The starting design is a helical minibinder of 67 residues, modelled against a response regulator receiver domain-containing protein from Cytophagales.

Target: MKKKVLYVEDDAINALVMKKLLGTHYDVSHTPDGETCLALLATEPFDMILMDINLGHGQMNGVEILHAIKNNPTTAGITVIAVTSYALPEDEQRFLQEGFSDYLAKPVDRKLLLDTLHQYLG

Starting design: NRERRQYKRMLRIVKRKLKRYKRQLKRLKRRRKRGDGSREWREELYMIARKIKEKEANAKFLEKLIQ

A model of the two together, with the target as the first chain:
Amino acid sequence: MKKKVLYVEDDAINALVMKKLLGTHYDVSHTPDGETCLALLATEPFDMILMDINLGHGQMNGVEILHAIKNNPTTAGITVIAVTSYALPEDEQRFLQEGFSDYLAKPVDRKLLLDTLHQYLG
Amino acid sequence: NRERRQYKRMLRIVKRKLKRYKRQLKRLKRRRKRGDGSREWREELYMIARKIKEKEANAKFLEKLIQ
């Protein structure tokens, strides 16, 4: 059975790109914000979450969602990888300190994306 | 085909957003010339630059799907 990956992303075109990149390797679901992400996690198991840090004005940001995931025992063990447009080295270190398992810069290279997911999911 | 028409519509949306972000960038640069150089200005500049880079990448990806 394919491993299940949840992509949290407010931009529909970014979601299309990710689904095309992960296509035949993983079972990919998409939610546009933290509220729908947390609701889905309450009803479905996932092996990994790809989390956009910036999810739109007035929404929970990805760090806030991560903390909600980590504070819930039923979801705290899920691997959460930050996926973001931040380019500065200190942005990556900050996200790892918050508890993300790894960091991927947008636009995500297909080989790097698949290699990273394989490292965590086998 | 149906997918190609969908990708073309998405590309138009991306190009429209890109034009909007580039106008916002020009406005921020004019504020700098009028003396604005605050932390808030720098943060907004960084954010807009990232949005431009992201949408430029989206456009390239969609163009490959259309070709």

Every structure and outcome here is computed from a predicted interface, not measured.

The binder's first helix lays Y7, M10 and V14 against target I13 and L16, while its K17 forms a salt bridge with target D11. The second helix spans a longer stretch. At one end, Y46 and R50 meet the target loop running from S85 to L88. In the middle, E54 and N58 hydrogen-bond to target N14, and further along F61 rests on target V17, K20 and L21. Each round makes replacements in the best design so far, called the reference.

Round 1 tries Y46F+K53Y+E54Y+F61G. Y46 touches target Y86 and L88 and hydrogen-bonds to D91, K53 grazes target A87, E54 bonds to target N14 and S85, and F61 covers the patch around target V17. In this variant, the predicted interaction is greatly weakened. No reliable pose emerges, so there are no new contacts to read. Glycine removes a hydrophobic side chain and tends to destabilize helices, but any of the four replacements could be responsible.

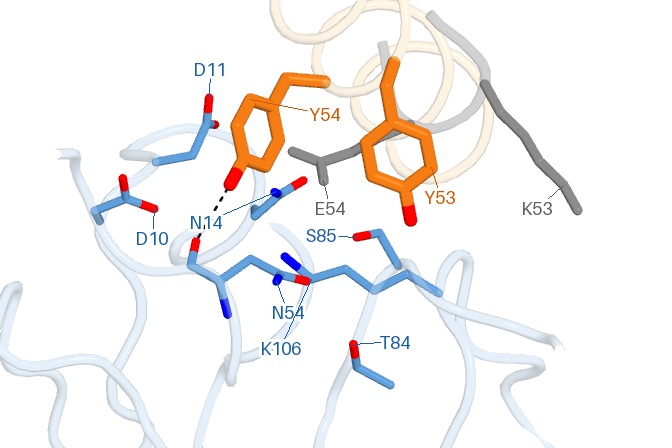
E54Y and K53Y near target D11, N14, S85 and K106, with old side chains in gray, new ones in orange and target residues in blue. In every panel, a dashed line is a polar contact in that particular model; the description keeps to bonds found in a majority of the models.

Round 2 tests Y7Q+F61M. Y7 leans on target L16 and hydrogen-bonds to K20, which F61 also touches. With this pair, modelled binding is essentially unaffected, and the reference stays. Q7 makes no lasting contact, while M61 still reaches target V17 and L21. Elsewhere, binder R39 pairs with target E90 and binder E43 meets target L88, so gains and losses may cancel.

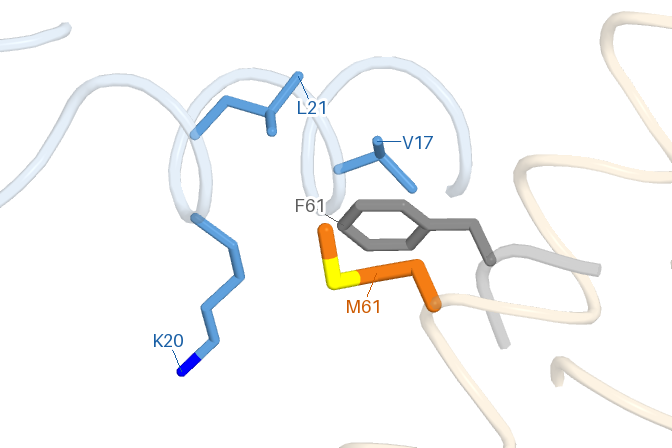
F61M beside target V17, K20 and L21.

Round 3 brings M10L+V14F to the first helix, where both original residues touch target I13 and M10 also reaches target L16. Predicted binding after the change: sharply reduced. Both new side chains meet target I13, but neither L10 nor binder Y7 holds on to target L16. A shorter, branched leucine next to a bulky ring may seat this helix less well.

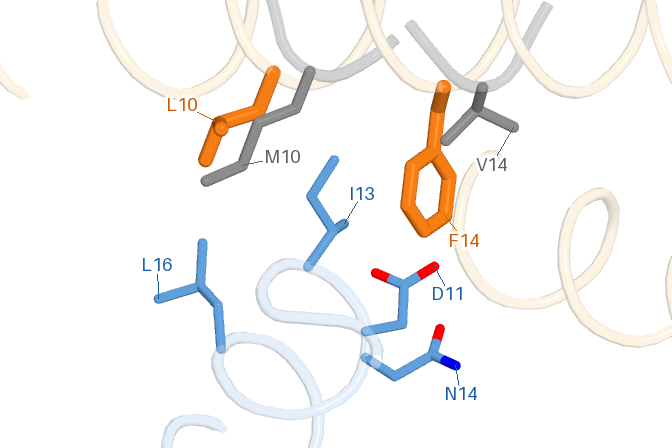
M10L and V14F with target I13 and L16.

Round 4 is K55Y+F61Y. K55 forms a salt bridge with target D11, and F61 sits on target V17, K20 and L21. The pair seems to hurt computed binding. Y61 keeps the same neighbours, while Y55 offers target D11 a hydrogen bond instead of a charge. That trade may be costly, as may the lost packing of binder Y7 and N58.

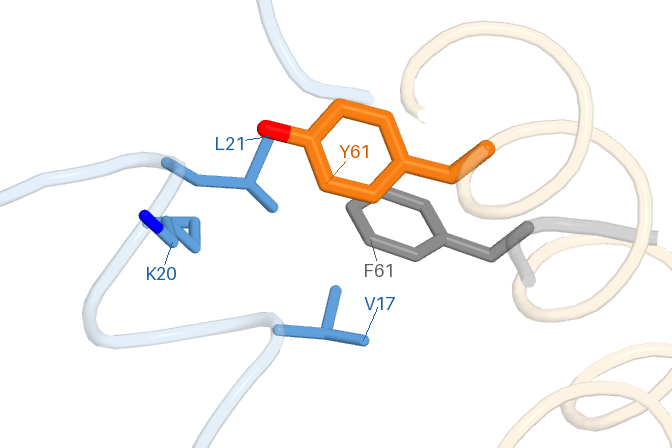
F61Y against target V17, K20 and L21.

Round 5 makes R50N+F61M. R50 lies along target S85 and Y86, and F61 lies on the helix carrying target V17. What does this pair do? It helps predicted binding, and the variant becomes the reference. N50 hydrogen-bonds to the backbone of target S85, M61 keeps the ring's partners, and binder R39 and E43 engage target E90 and L88. Since F61M and those last contacts brought no net gain in round 2, the short amide at position 50 is the likelier contributor, although Y7Q clouds that comparison.

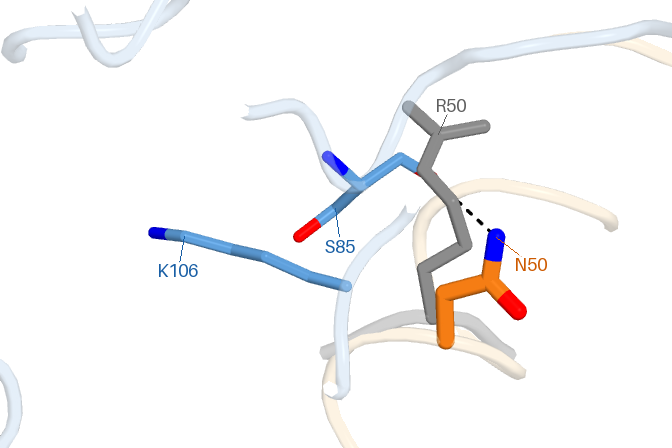
R50N near target S85 and K106, with the old binder laid onto the new pose.

Round 6 tries N50L+L65M, replacing the asparagine bonded to target S85 and a leucine resting on target K20. The change in predicted binding is a large decrease. M65 still meets target K20, and L50 fits against target S85 and Y86, but its side chain cannot hydrogen-bond. Losing that bond, along with the bridge from R39 to target E90, plausibly outweighs the added packing.

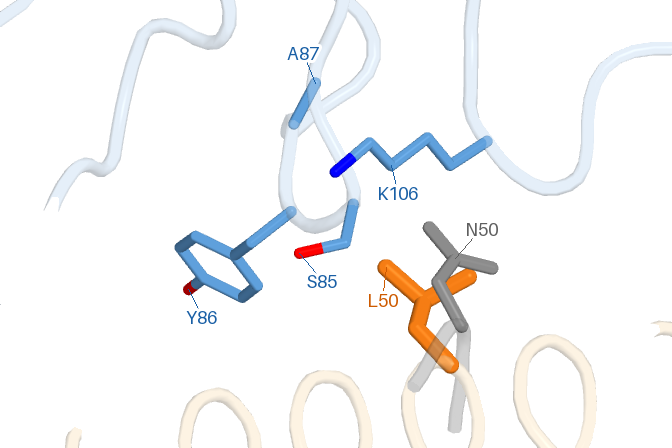
N50L among target S85, Y86, A87 and K106.

Round 7 combines Y46S+M47F+K51E+A57F. In the reference, Y46 touches target A87 and L88, M47 touches target Y86, and K51 and A57 only brush target S85 and P107, respectively. In this variant, the modelled interaction is strengthened, and all four replacements carry forward. F47 spreads over target N54, S85 and Y86, E51 hydrogen-bonds to target S85, and F57 reaches target V17 and L21. S46 retains target L88, and binder E43 gains a salt bridge to target R94. Fuller coverage of both loop and helix probably helps, though no single replacement can take the credit.

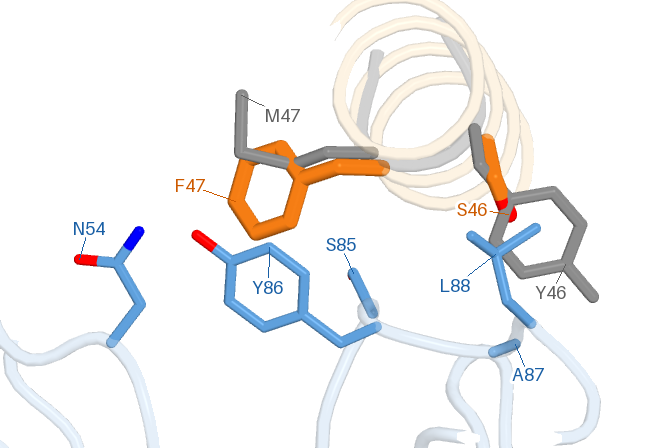
Y46S and M47F beside target N54, S85, Y86 and L88.

Round 8 applies N50F+E51N to two residues that hydrogen-bond to target S85. Here, predicted binding suffers badly. F50 presses against target S85 and K106, N51 has no stable partner, and binder R39 loses target E90. The likely lesson is that a ring's bulk does not make up for polar bonds at this loop.

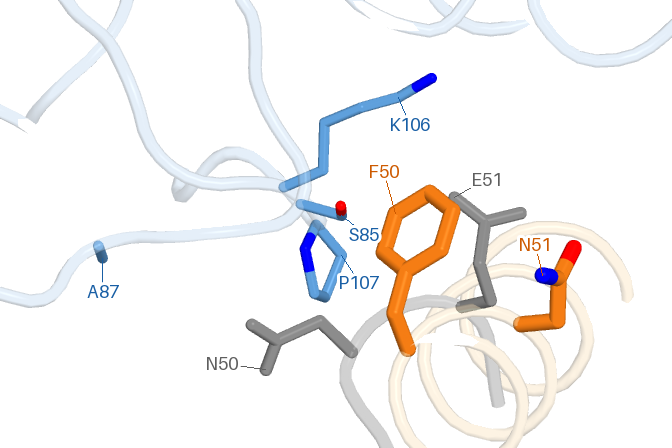
N50F and E51N near target S85 and K106.

Round 9 tests E51K+E54D+L65A. E51 bonds to target S85, E54 to target N14 and K106, and L65 touches target K20. Computed binding after these replacements: much reduced. K51 finds a salt bridge with target D10, D54 keeps its polar partners, and A65 falls out of contact. The whole pose shifts, suggesting that the new charge pairing comes at the expense of the existing fit.

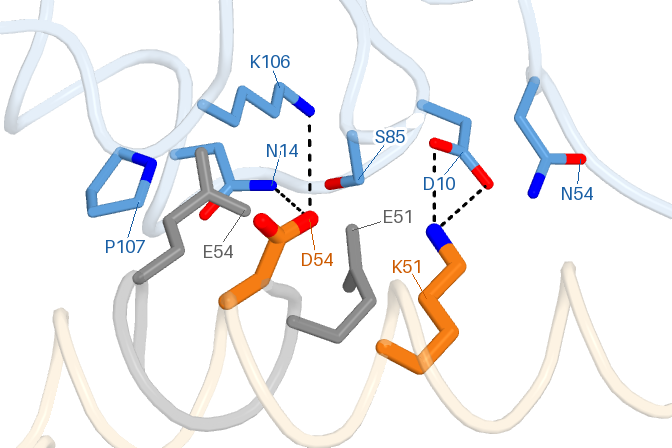
E54D and E51K with target D10, N14, S85 and K106.

Round 10 is R42K+F47N. R42 skims target L88 and E90, while F47 covers target N54, S85 and Y86. This combination appears to hurt modelled binding. K42 remains peripheral, and N47 hardly reaches the surface the ring covered. The missing aromatic packing is the more likely cause.

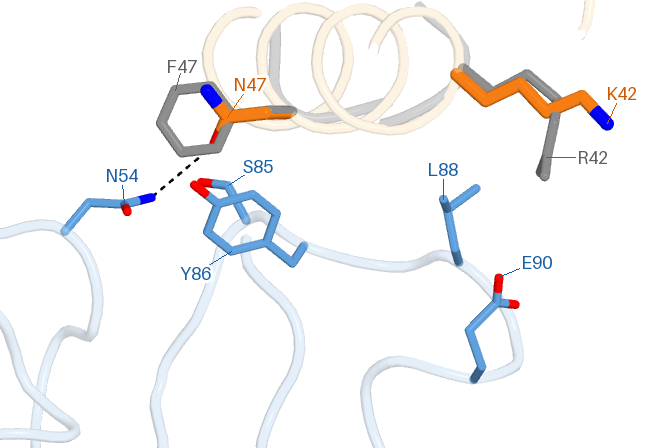
F47N and R42K near target N54, Y86, L88 and E90.

Round 11 makes R42K+N50P+E51L+L65I. R42 is at the edge of target L88, N50 and E51 bond to target S85, and L65 meets target K20. Taken together, they greatly hurt predicted binding. I65 keeps its contact and K42 has none, while both hydrogen bonds to target S85 disappear. Proline may add to the damage by distorting the binder's helix.

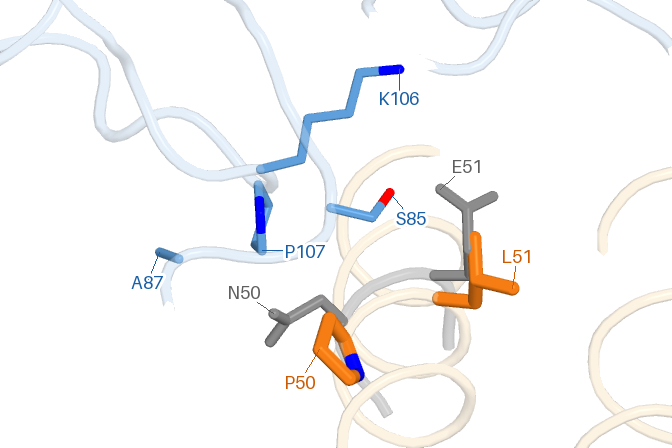
N50P and E51L beside target S85, A87 and K106.

Round 12 tries S46L+N50L, where S46 touches target L88 and N50 bonds to the target's S85 backbone. The computed effect on binding is a decrease. L46, though larger, scarcely meets target L88, and L50 touches target S85 without bonding. The bridge from R39 to target E90 goes again, hinting that N50 helps position this end of the helix.

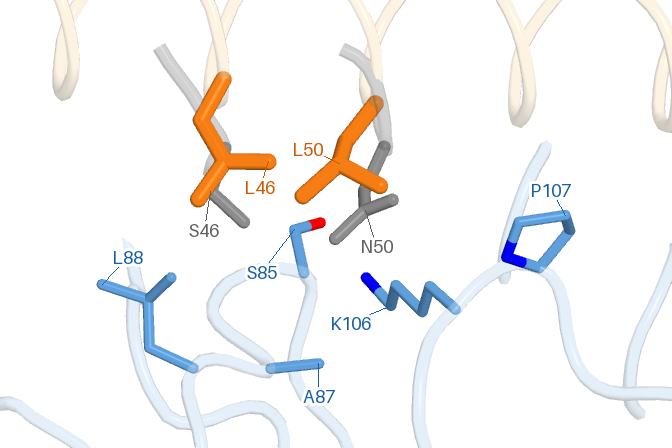
N50L and S46L with target S85, A87 and L88.

Round 13 brings M10I+E43D+S46R. M10 spans target I13 and L16, E43 touches target Y86 and L88 and pairs with R94, and S46 meets target L88. In this variant, the predicted interaction is weakened. I10 keeps only target I13, D43 loses contact, and R46 moves to target Y86. Binder K17 and R39 also lose their salt bridges. Shorter reach at positions 10 and 43 may be part of the explanation.

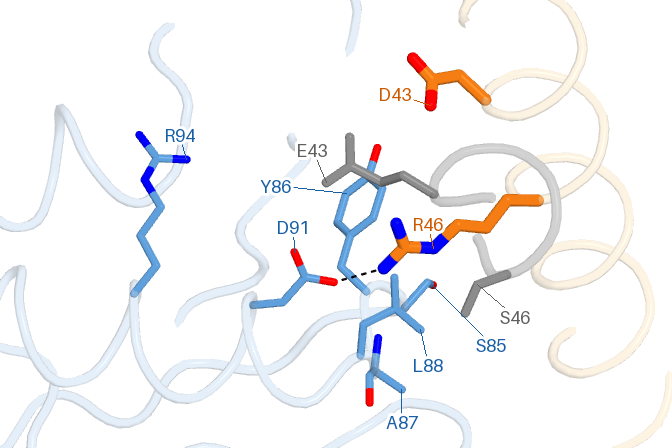
S46R and E43D near target Y86, L88, D91 and R94.

Round 14 tests K17R+E43M+E54S+K55R. K17, E43 and E54 form salt bridges with target D11, R94 and K106, respectively, while K55 grazes target D11 and N14. On balance, modelled binding is about the same, so the reference stands. Both arginines pair with target D11, M43 touches target L88, and S54 touches target P107. These contacts may offset the lost bridges, or those bridges may be worth little.

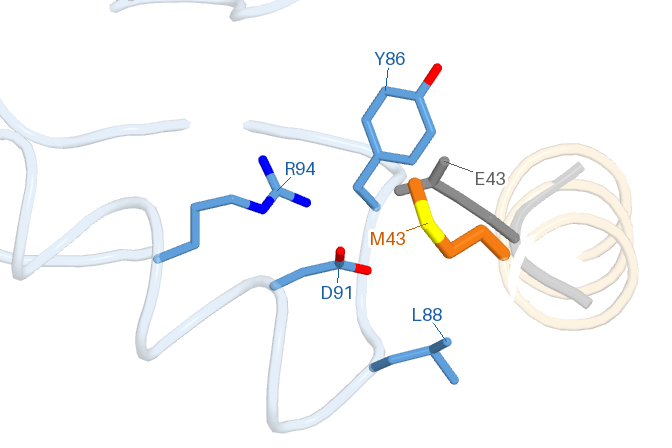
E43M among target Y86, L88, D91 and R94.

Round 15 is R39A+R42S+E43Q+L62E. R39 pairs with target E90 and E43 with target R94, while R42 lightly touches target L88 and E90, and L62 target I13 and L16. Expected binding after this set: greatly reduced. A39 loses its bridge, S42 stays marginal, and Q43 touches target Y86 and bonds to D91. E62 puts a charge against hydrophobic target I13, and binder F57 and M61 both leave target L21. Trouble at either end of the helix could explain the drop.

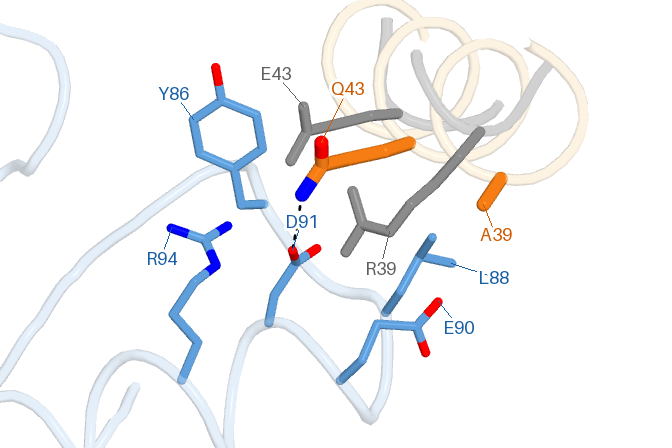
E43Q and R39A with target Y86, E90, D91 and R94.

Round 16 makes L45F+E54Q+K55Q. L45 has no regular target partner, E54 bonds to target N14 and K106, and K55 sits loosely by target D11 and N14. The trio seems to help predicted binding and becomes part of the reference. Q54 rests on target P107, F45 stays off the target, Q55 remains marginal, and binder E43 loses target Y86 and R94. These contacts do not explain the gain.

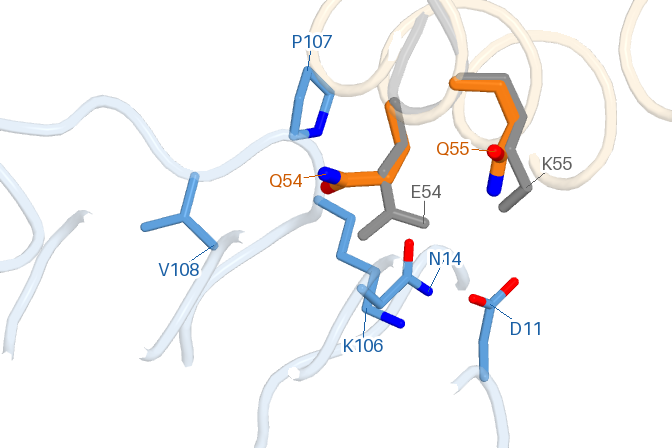
E54Q and K55Q near target D11, N14, K106 and P107.

Round 17 tries K17T+Q54M. K17 pairs with target D11, and Q54 lies against target P107. As for the result, the pair hurts computed binding. M54 packs more broadly, across target N14, K106 and P107, but T17 no longer holds the target. The lost salt bridge may cost more than the packing returns.

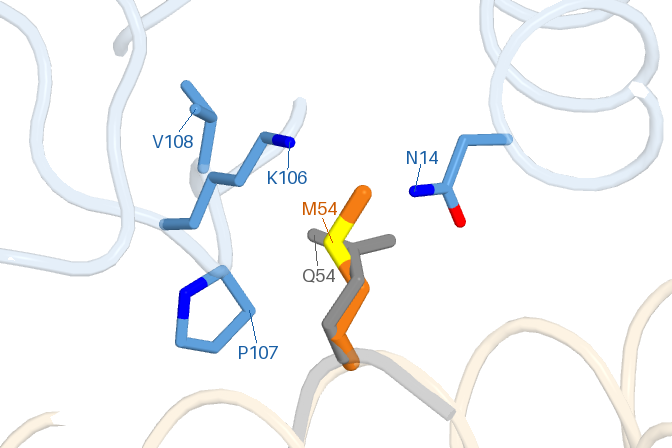
Q54M beside target N14, K106, P107 and V108.

The best design overall is the one from round 16, carrying L45F+Y46S+M47F+R50N+K51E+E54Q+K55Q+A57F+F61M. Its interface is confidently modelled, and its predicted binding is far better than the starting design's.

Final design: NRERRQYKRMLRIVKRKLKRYKRQLKRLKRRRKRGDGSREWREEFSFIANEIKQQEFNAKMLEKLIQ

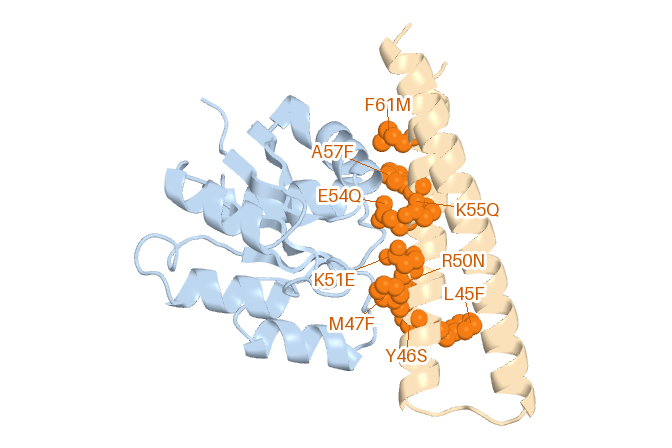
The final complex, with the target in pale blue, the binder in pale orange and side chains that differ from the start as orange spheres.

What does this target want? Replacements always came in groups, so individual roles are inferences. At the target loop from S85 to L88, the predictions favor hydrogen bonds flanked by packing: asparagine at binder position 50 for the S85 backbone, glutamate at 51, and an aromatic ring at 47 over target Y86. A small serine suffices at 46.

On the target helix, they favor hydrophobic cover, with binder F57 and M61 on target V17 and L21, L65 on target K20, and a long, flexible M10 spanning target I13 and L16. They also favor positive charges at binder positions 17 and 39, facing target D11 and E90, while neutral glutamines serve at 54 and 55. The things to avoid, going by the variants predicted to bind worse, are nonpolar residues or proline at 50, a small polar residue at 47, shorter branched residues at 10, glycine at 61, and changes that break the salt bridges to target D11 or E90.